# Shaping a minibinder against a GNAT family acetyltransferase

The target, a GNAT family acetyltransferase from Mediterraneibacter, or possibly one domain of it: MKMMLRFVNARNDKKKLNEIKKLYDEAFPKEEQIPFWILRKASRTSTADLMQVYDDDLLVGFIHLVYFEDVVYLYYLAIEPDERGQGYGSKILQALRRRFTARRIILNIEVVDENCDNYEERKKRKEFYLKNGFREAGYSTREYGVEYEMLYLGGNVSYEEFLALIRKYFGRTLALMVKKNFKKA

The starting binder, 68 residues long: MSSSSDDDDEAFLRFLYDDFISSLTGKMTEEEEKEAKQWLRRQLLSYAQANYPDNKKLIEKLKKEVKQ

Backbone model:
């Protein structure tokens, strides 16, 4: 029965990497885009994975996961434009929950602010994650003039643990920048 | 040394820039290094706008660096 999504590591496959890059450029604001080669290089180590998501032979999206101890940070999740609105986002989160049953999963989202231009999109995105079992971690950071809050599944993750993950992925420099932008909710 | 002087603000950003680039030296191609530097300049500008909004001289300097 084909009820499960396939996660396929891009590794050094130029075709897969190009497909991910195209969706990455479309799905995220430029300000949120770290240089793509960083995602690629990190995913060649045990620190991270960069994977396409397939429903049977149909490419539906990609994910980027970053690991620190028992924490899994869902750094990027994007659905191919033609496959949006069909529940693939929820299916991916359910698959991640099954894959990481003994681990804590975190992600961050733009704080819902009724005064921002994309208020309805932010509200919908937060409701989507809450519906899938995520809960508020109780802290946020401010980046690019936008406040981001942390959500968790399977157990809360402290801000200090998040900083340690960032230090492992980016190094000390960006961890210091994140620390200075921290806000307790 | 004043923690709130305009010179202290810029010195901190220079420290962050140098530390980040130093951590990547020998681990990337020239093209990757150029991309990383440009990305970092944008991050430092964003940081300064959020944390040093009154340091207009620094912000304008950083804006010029991003355009290069």

The site combines helical target residues, including W37, I38, K41 and much of the stretch from F170 to N181, with strand residues R142 and E143 and loop residues Q33, I34, P35 and Y144. Every structure and outcome here is computed by comparing predicted interfaces, and none is measured. The starting design, which has no reliable placement on the target, is our first lead.

## Round 1: W to F at position 39

What does a smaller aromatic ring do in the binder's second helix? Predicted binding is essentially unchanged. Neither version settles into a trustworthy pose, so there are no contacts to compare, and the starting design stays.

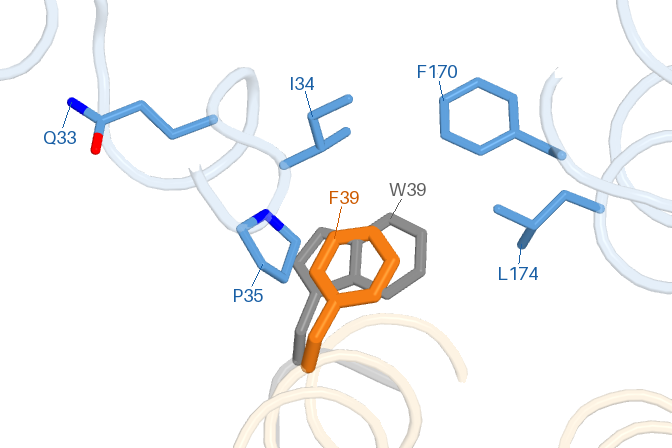
W to F at binder position 39, with the old side chain in gray, the new one in orange, and target residues including I34, P35 and L174 in blue. The close-ups each come from a single predicted structure, whose polar contacts are dashed; the text goes by what most predictions agree on, which may be fewer bonds.

## Round 2: F to Y at position 20, Q to K at position 43

What if the first helix gains a hydroxyl and the second a positive charge? The design is predicted to bind better and becomes the current lead. A definite pose emerges, with binder Y20 resting against the target's T173 and L174, and binder K43 forming a salt bridge to the target's E143. A hydroxyl-bearing ring plausibly suits that partly polar patch, and lysine complements glutamate, but the credit cannot be divided.

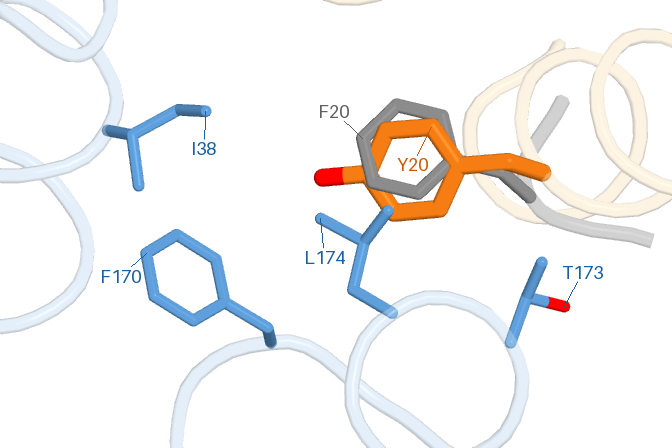
F to Y at binder position 20, beside target I38, F170, T173 and L174.

## Round 3: W to H at position 39, Y to W at position 47, Q to R at position 49

How does the second helix take these three mutations? Predicted binding is far worse, and they are discarded. In the lead, W39 covers the target's hydrophobic I34, P35, I38, F170 and L174, Y47 lies against target M177 and K180, and Q49 grazes target Y144. The variant cannot be placed reliably. Small, polar histidine seems a poor cover for a greasy patch, though either other mutation could contribute.

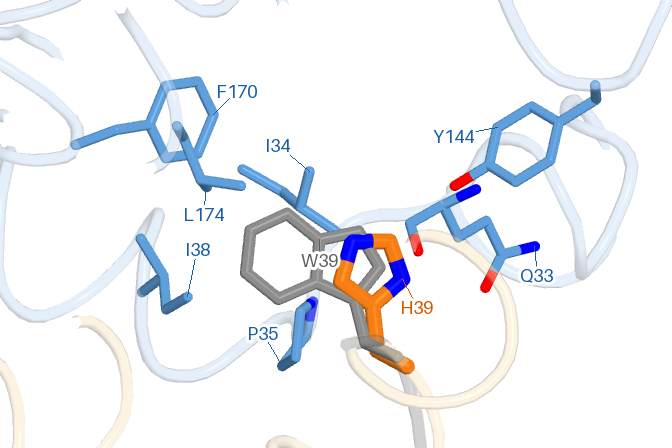
W to H at binder position 39, among target I34, P35, I38, F170 and L174.

## Round 4: E to K at position 32, Y to K at position 47

And two lysines in the same helix? This design is also predicted to bind far worse, so the lead stands. Binder E32 normally pairs with the target's R40 and K41, besides touching W37 and making a backbone hydrogen bond to it. With the lysines, no dependable pose remains. Position 32 would now put positive charge beside positive charge, while position 47 gives up its ring against target M177 and K180, and either could be responsible.

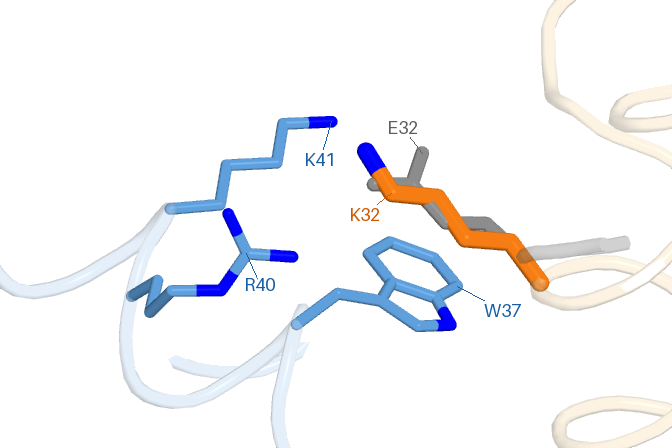
E to K at binder position 32, near target W37, R40 and K41.

## Round 5: F to L at position 15, Y to F at position 20, K to Q at position 43

What happens when positions 20 and 43 revert and the first helix also loses a ring? Binding is predicted to be worse, and the lead is kept. The pose becomes uncertain, taking with it Y20's packing on target T173 and L174 and K43's salt bridge to target E143. Binder F15 has no lasting target contact, so the reversions are the likelier cause.

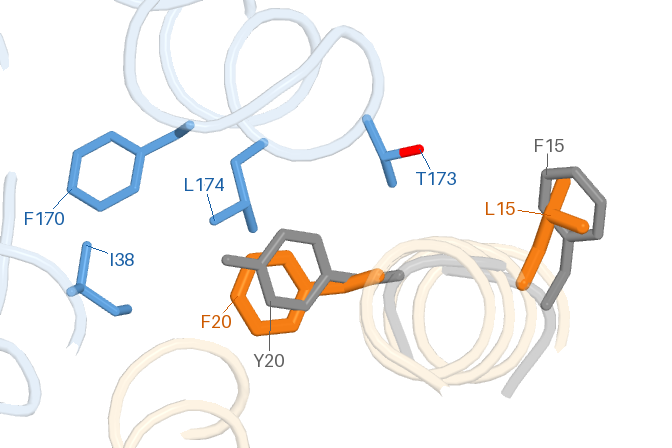
Y to F at binder position 20 and F to L at position 15, with target I38, F170, T173 and L174.

## Round 6: L to Y at position 16

How does a larger side chain fare in the first helix? It is predicted to bind worse, and leucine stays. L16 touches the target's T173, whereas tyrosine also reaches L176 and M177. The contacts alone do not explain the loss; perhaps the rigid ring fits less comfortably. Touching more of the target need not mean fitting it better.

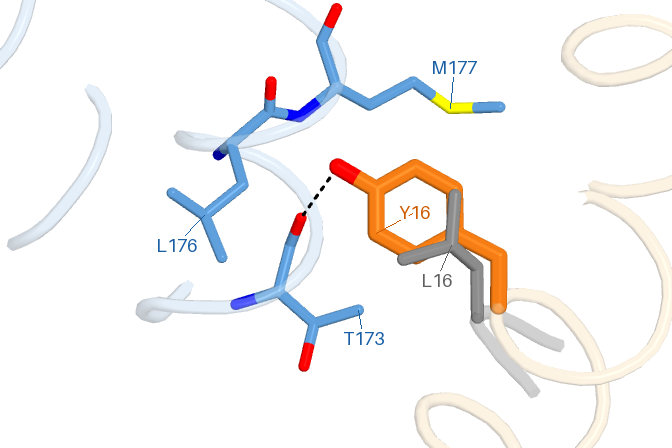
L to Y at binder position 16, beside target T173, L176 and M177.

## Round 7: A to L at position 11, D to V at position 19

What about making the first helix more hydrophobic? The prediction is for worse binding, so neither mutation is kept. Binder A11 has no regular partner on the target, but D19 makes a salt bridge to target R172 and a hydrogen bond to T173. Valine can offer neither and is a poor helix former, which may help explain why this variant has no clear pose.

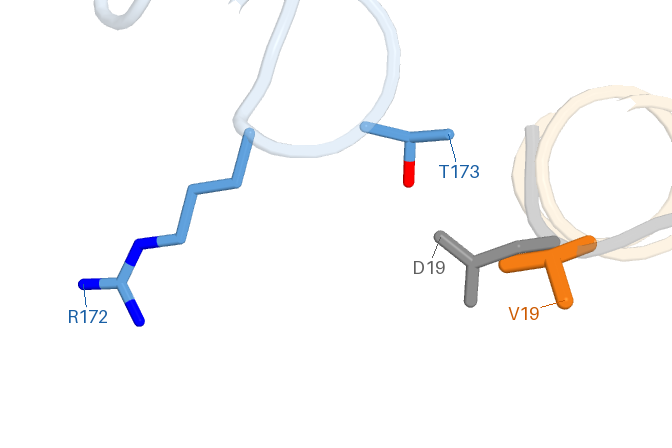
D to V at binder position 19, near target R172 and T173.

## Round 8: D to Q at position 9, N to H at position 51

Suppose the first helix loses a charge and the second gains a ring? Predicted binding is better, and both mutations enter the current lead. Position 9 makes no consistent target contact either way. H51 keeps asparagine's hydrogen bond to the target's N181 and adds packing against K180. Elsewhere, binder K43 picks up target M177, E35 leaves target W37, and R42 no longer sits near the like-charged target K30. Any of these shifts could matter.

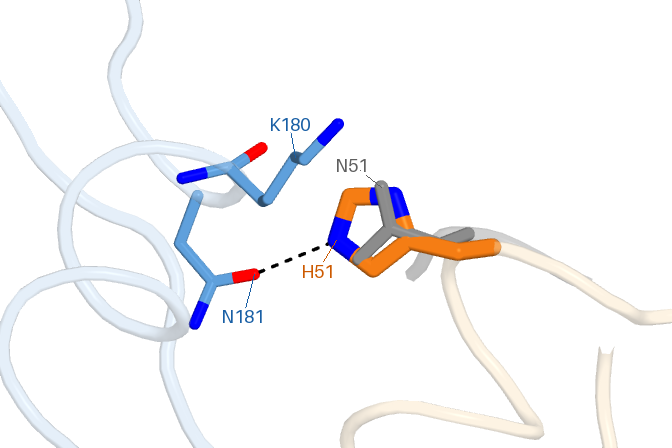
N to H at binder position 51, beside target K180 and N181.

## Round 9: L to V at position 40, K to W at position 43

What comes of shrinking one second-helix residue and enlarging another? The pair is predicted to bind worse and is dropped. Valine loses L40's faint touch on target L174. W43 spreads over target E143, Y144, M177 and V178, but offers E143 only a hydrogen bond in place of a salt bridge. Binder F12 gains target K180, while Y47 loses M177 and H51 loses K180. The extra surface may not repay the lost charge pairing.

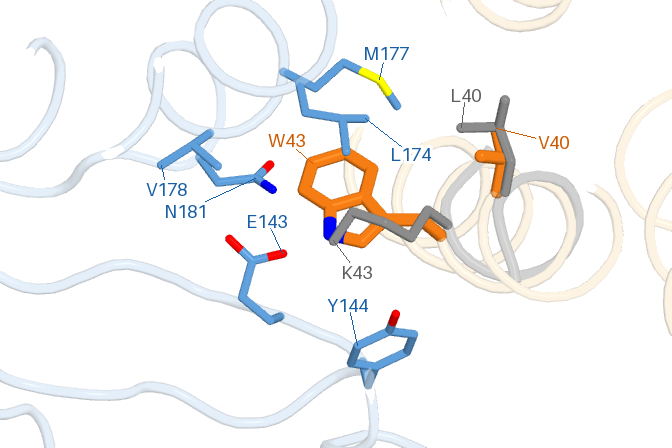
K to W at binder position 43 and L to V at position 40, with target E143, Y144, L174, M177 and V178.

## Round 10: Y to F at position 47, H to N at position 51

Does it matter if position 47 sheds its hydroxyl and position 51 reverts? Predicted binding hardly moves, and the lead stays. F47 covers target M177 and K180 just as tyrosine does, suggesting that the ring is what counts. N51 still hydrogen bonds to target N181, though its K180 packing goes, as does binder K43's contact with M177. Opposing effects could be cancelling.

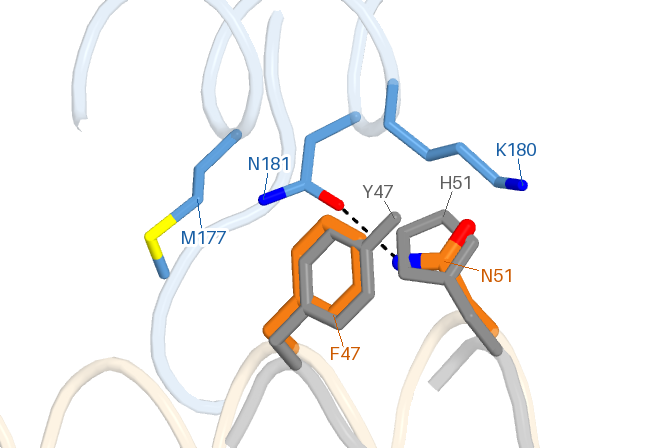
Y to F at binder position 47 and H to N at position 51, with target M177, K180 and N181.

## Round 11: L to Q at position 16, D to N at position 19, E to Q at position 35

How do three neutral amides fare across the two helices? They are predicted to bind worse and are set aside. Q16 touches target T173 and M177 as leucine does, but with a more polar group. N19 only brushes T173, where aspartate makes a hydrogen bond. Binder position 35 shifts from target P35 to W37, and K43 loses target M177. No single culprit can be named.

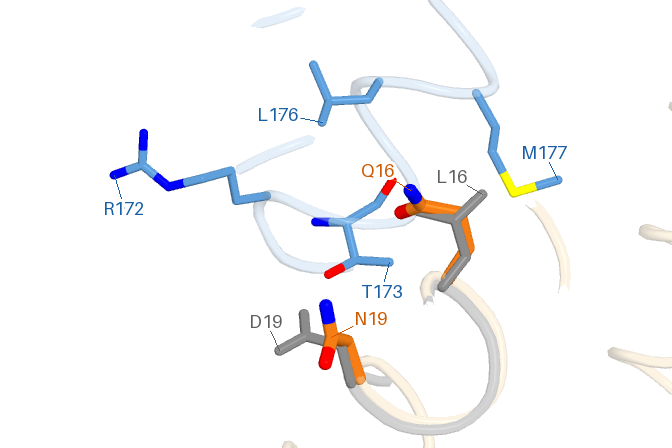
L to Q at binder position 16 and D to N at position 19, with target R172, T173, L176 and M177.

## Round 12: Y to F at position 47, A to I at position 50

What if that phenylalanine comes with a bulkier neighbor one turn along? This combination is predicted to bind better and becomes the current lead. F47 retains target M177 and K180, while I50 reaches the target's R142, which alanine does not. Binder K43 trades target M177 for L174. Isoleucine against arginine's hydrocarbon stem is a plausible source of the gain, although it is not tested alone.

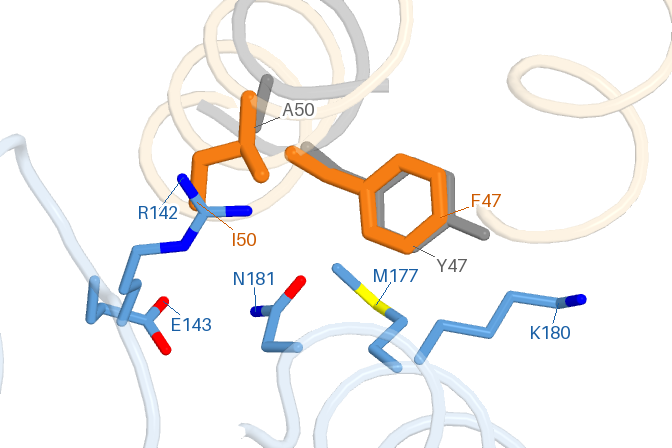
Y to F at binder position 47 and A to I at position 50, with target R142, M177 and K180.

## Round 13: I to K at position 50

How does lysine do in that spot? Far worse binding is predicted, so isoleucine remains. K50 still lies against target R142 and even adds a hydrogen bond to the backbone of N181. Binder E35 gains target P35, and K43 moves from L174 back to M177. The likely problem is a positive charge placed beside arginine.

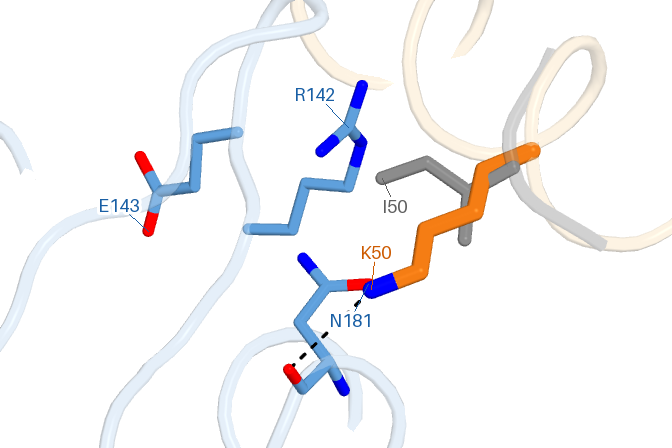
I to K at binder position 50, near target R142, E143 and N181.

## Round 14: K to N at position 43, S to V at position 46

What follows from changing two neighbors midway along the second helix? The design is predicted to bind far worse and is not kept. In the lead, K43 pairs with target E143 and touches L174, while S46 nestles against target Y144 and hydrogen bonds to its backbone. Asparagine lacks the charge and valine the hydroxyl, and losing these adjacent anchors may be why no reliable pose survives.

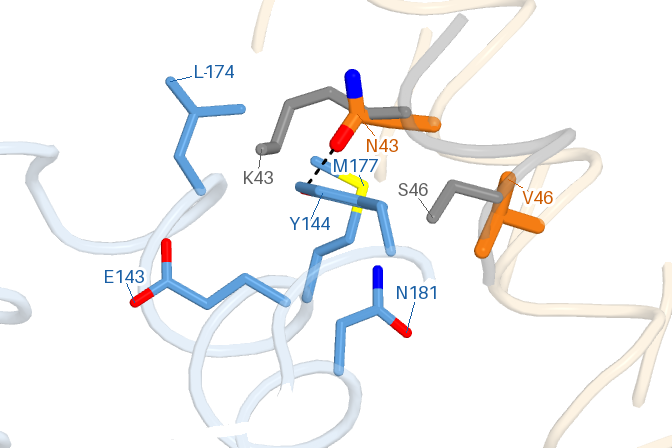
K to N at binder position 43 and S to V at position 46, with target E143, Y144 and L174.

## Round 15: E to F at position 35, I to W at position 50

What do two aromatic rings bring to this helix? Predicted binding becomes far worse, leaving the lead in place. Binder position 35 moves from target W37 to P35, and W50 keeps the contact with target R142. Binder W39 and K43 pick up target Y144, and S46 bonds to the backbone of G145, but E32 loses its backbone hydrogen bond to W37. The rings may be nudging the helix out of its seat.

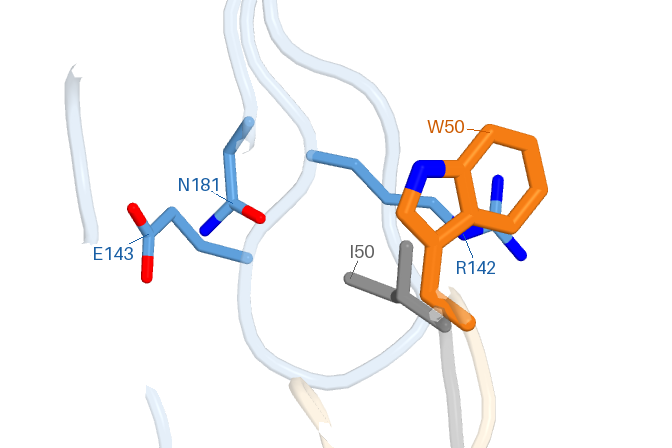
I to W at binder position 50, near target R142, E143 and N181.

## Round 16: L to M at position 40

What does a longer, more flexible side chain do here in the second helix? It is predicted to bind better, and M40 joins the current lead. Leucine has no persistent target contact in the preceding design, whereas methionine just reaches the target's L174 and M177, and binder K43 lets go of L174. The contact is light, but the unbranched chain may fill a gap beside these hydrophobic residues.

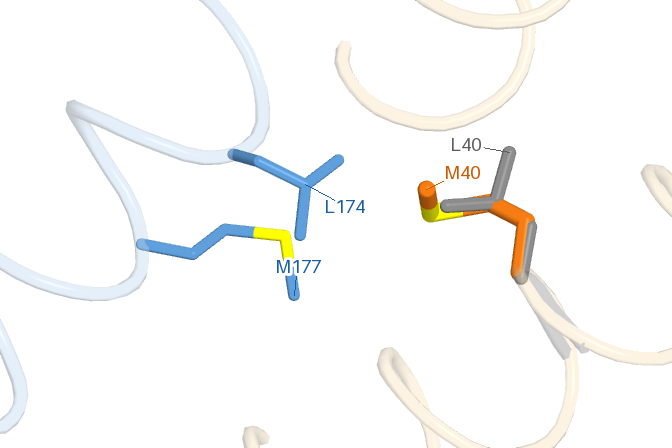
L to M at binder position 40, beside target L174 and M177.

## Round 17: D to S at position 19, E to M at position 32, W to F at position 39

What if two acids go and the ring at position 39 shrinks? The result is predicted to bind better, and all three mutations are carried forward. S19 gives up the salt bridge to target R172 and merely skims T173. M32 loses the salt bridges to target R40 and K41 but keeps the packing and backbone hydrogen bond with W37. F39 holds target I34, P35 and L174, releasing I38 and F170.

Elsewhere, binder T25 takes over from K27 in a backbone hydrogen bond to target K41, and E35 gains packing on P35 and a hydrogen bond to W37. Binder F12 loses target L176, and L24 loses W37. These contacts do not readily explain the gain, but they show that the salt bridges at positions 19 and 32 are dispensable in this combination.

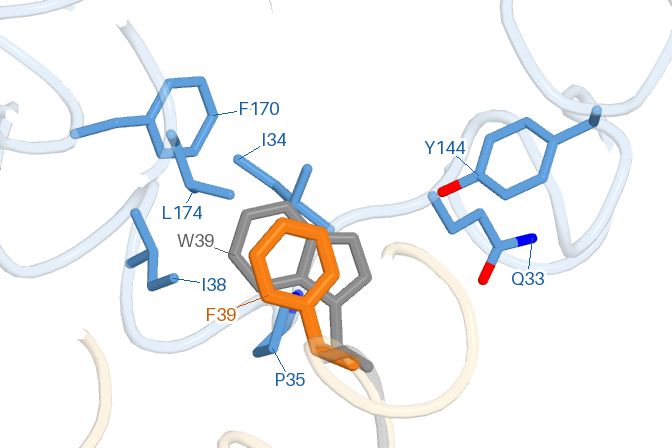
W to F at binder position 39, among target I34, P35, I38, F170 and L174.

## Round 18: E to R at position 35, R to I at position 42

How does the second helix respond to a charge reversal and a charge removal? Binding is predicted to be far worse, so the lead stands. Binder E35 lies against target P35 and W37 and hydrogen bonds to W37, while R42 hydrogen bonds to the backbone of target Q33. The variant has no credible pose. Arginine cannot accept a hydrogen bond as glutamate does, and isoleucine's side chain cannot donate one, so both losses may count.

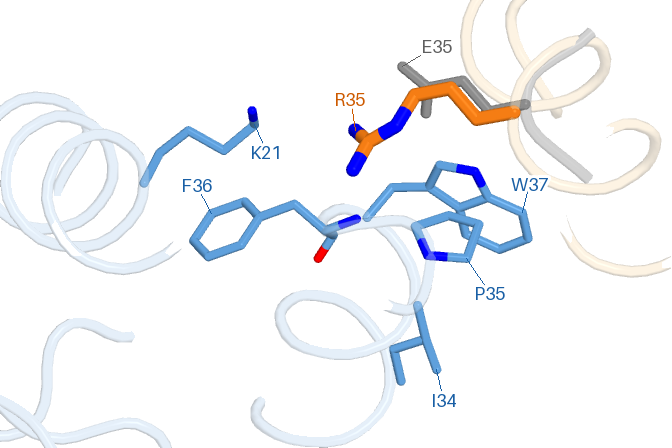
E to R at binder position 35, with the variant laid onto the earlier design's pose, near target I34, P35, F36 and W37.

## What this target wants from a binder

The best design comes from round 17. It has a confidently modelled interface and is predicted to bind far better than the start.

Its sequence: MSSSSDDDQEAFLRFLYDSYISSLTGKMTEEMEKEAKQFMRRKLLSFAQIHYPDNKKLIEKLKKEVKQ

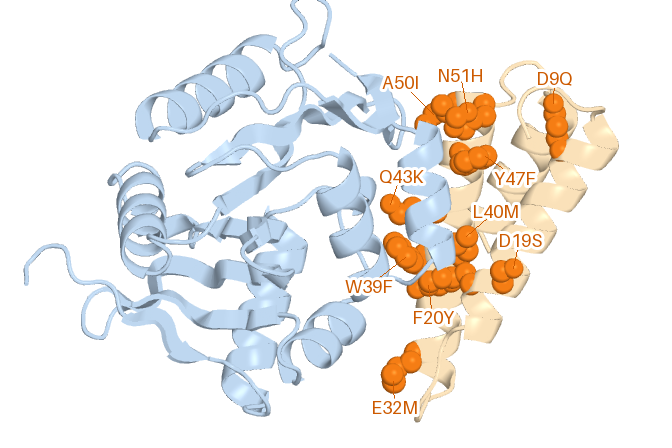
The whole final complex, with the target in pale blue, the binder in pale orange, and side chains that differ from the start as orange spheres.

The predictions favor hydrophobic cover for the target's T173, L174, M177 and K180, supplied by binder L16, Y20, M40 and F47, with F12 alongside. An aromatic ring at binder position 39 spans target I34, P35 and L174, while M28 and M32 rest on target W37. Isoleucine at position 50 suits target R142.

Around this core, they favor well-placed polar partners: binder K43 for target E143, S46 for the backbone of Y144, E35 for W37, R42 for the backbone of Q33, and histidine or asparagine at position 51 for N181. Binder T25 adds a backbone hydrogen bond to target K41. Several of these preferences rest on combined mutations and remain tentative.

The clearest things to avoid are lysine at binder position 50 and tyrosine at position 16. Less certainly, the predictions disfavor lysine at 32 or 47, histidine at 39, tryptophan at 50, and giving up K43 or E35. On this surface, matching size and charge appears to matter more than accumulating contacts.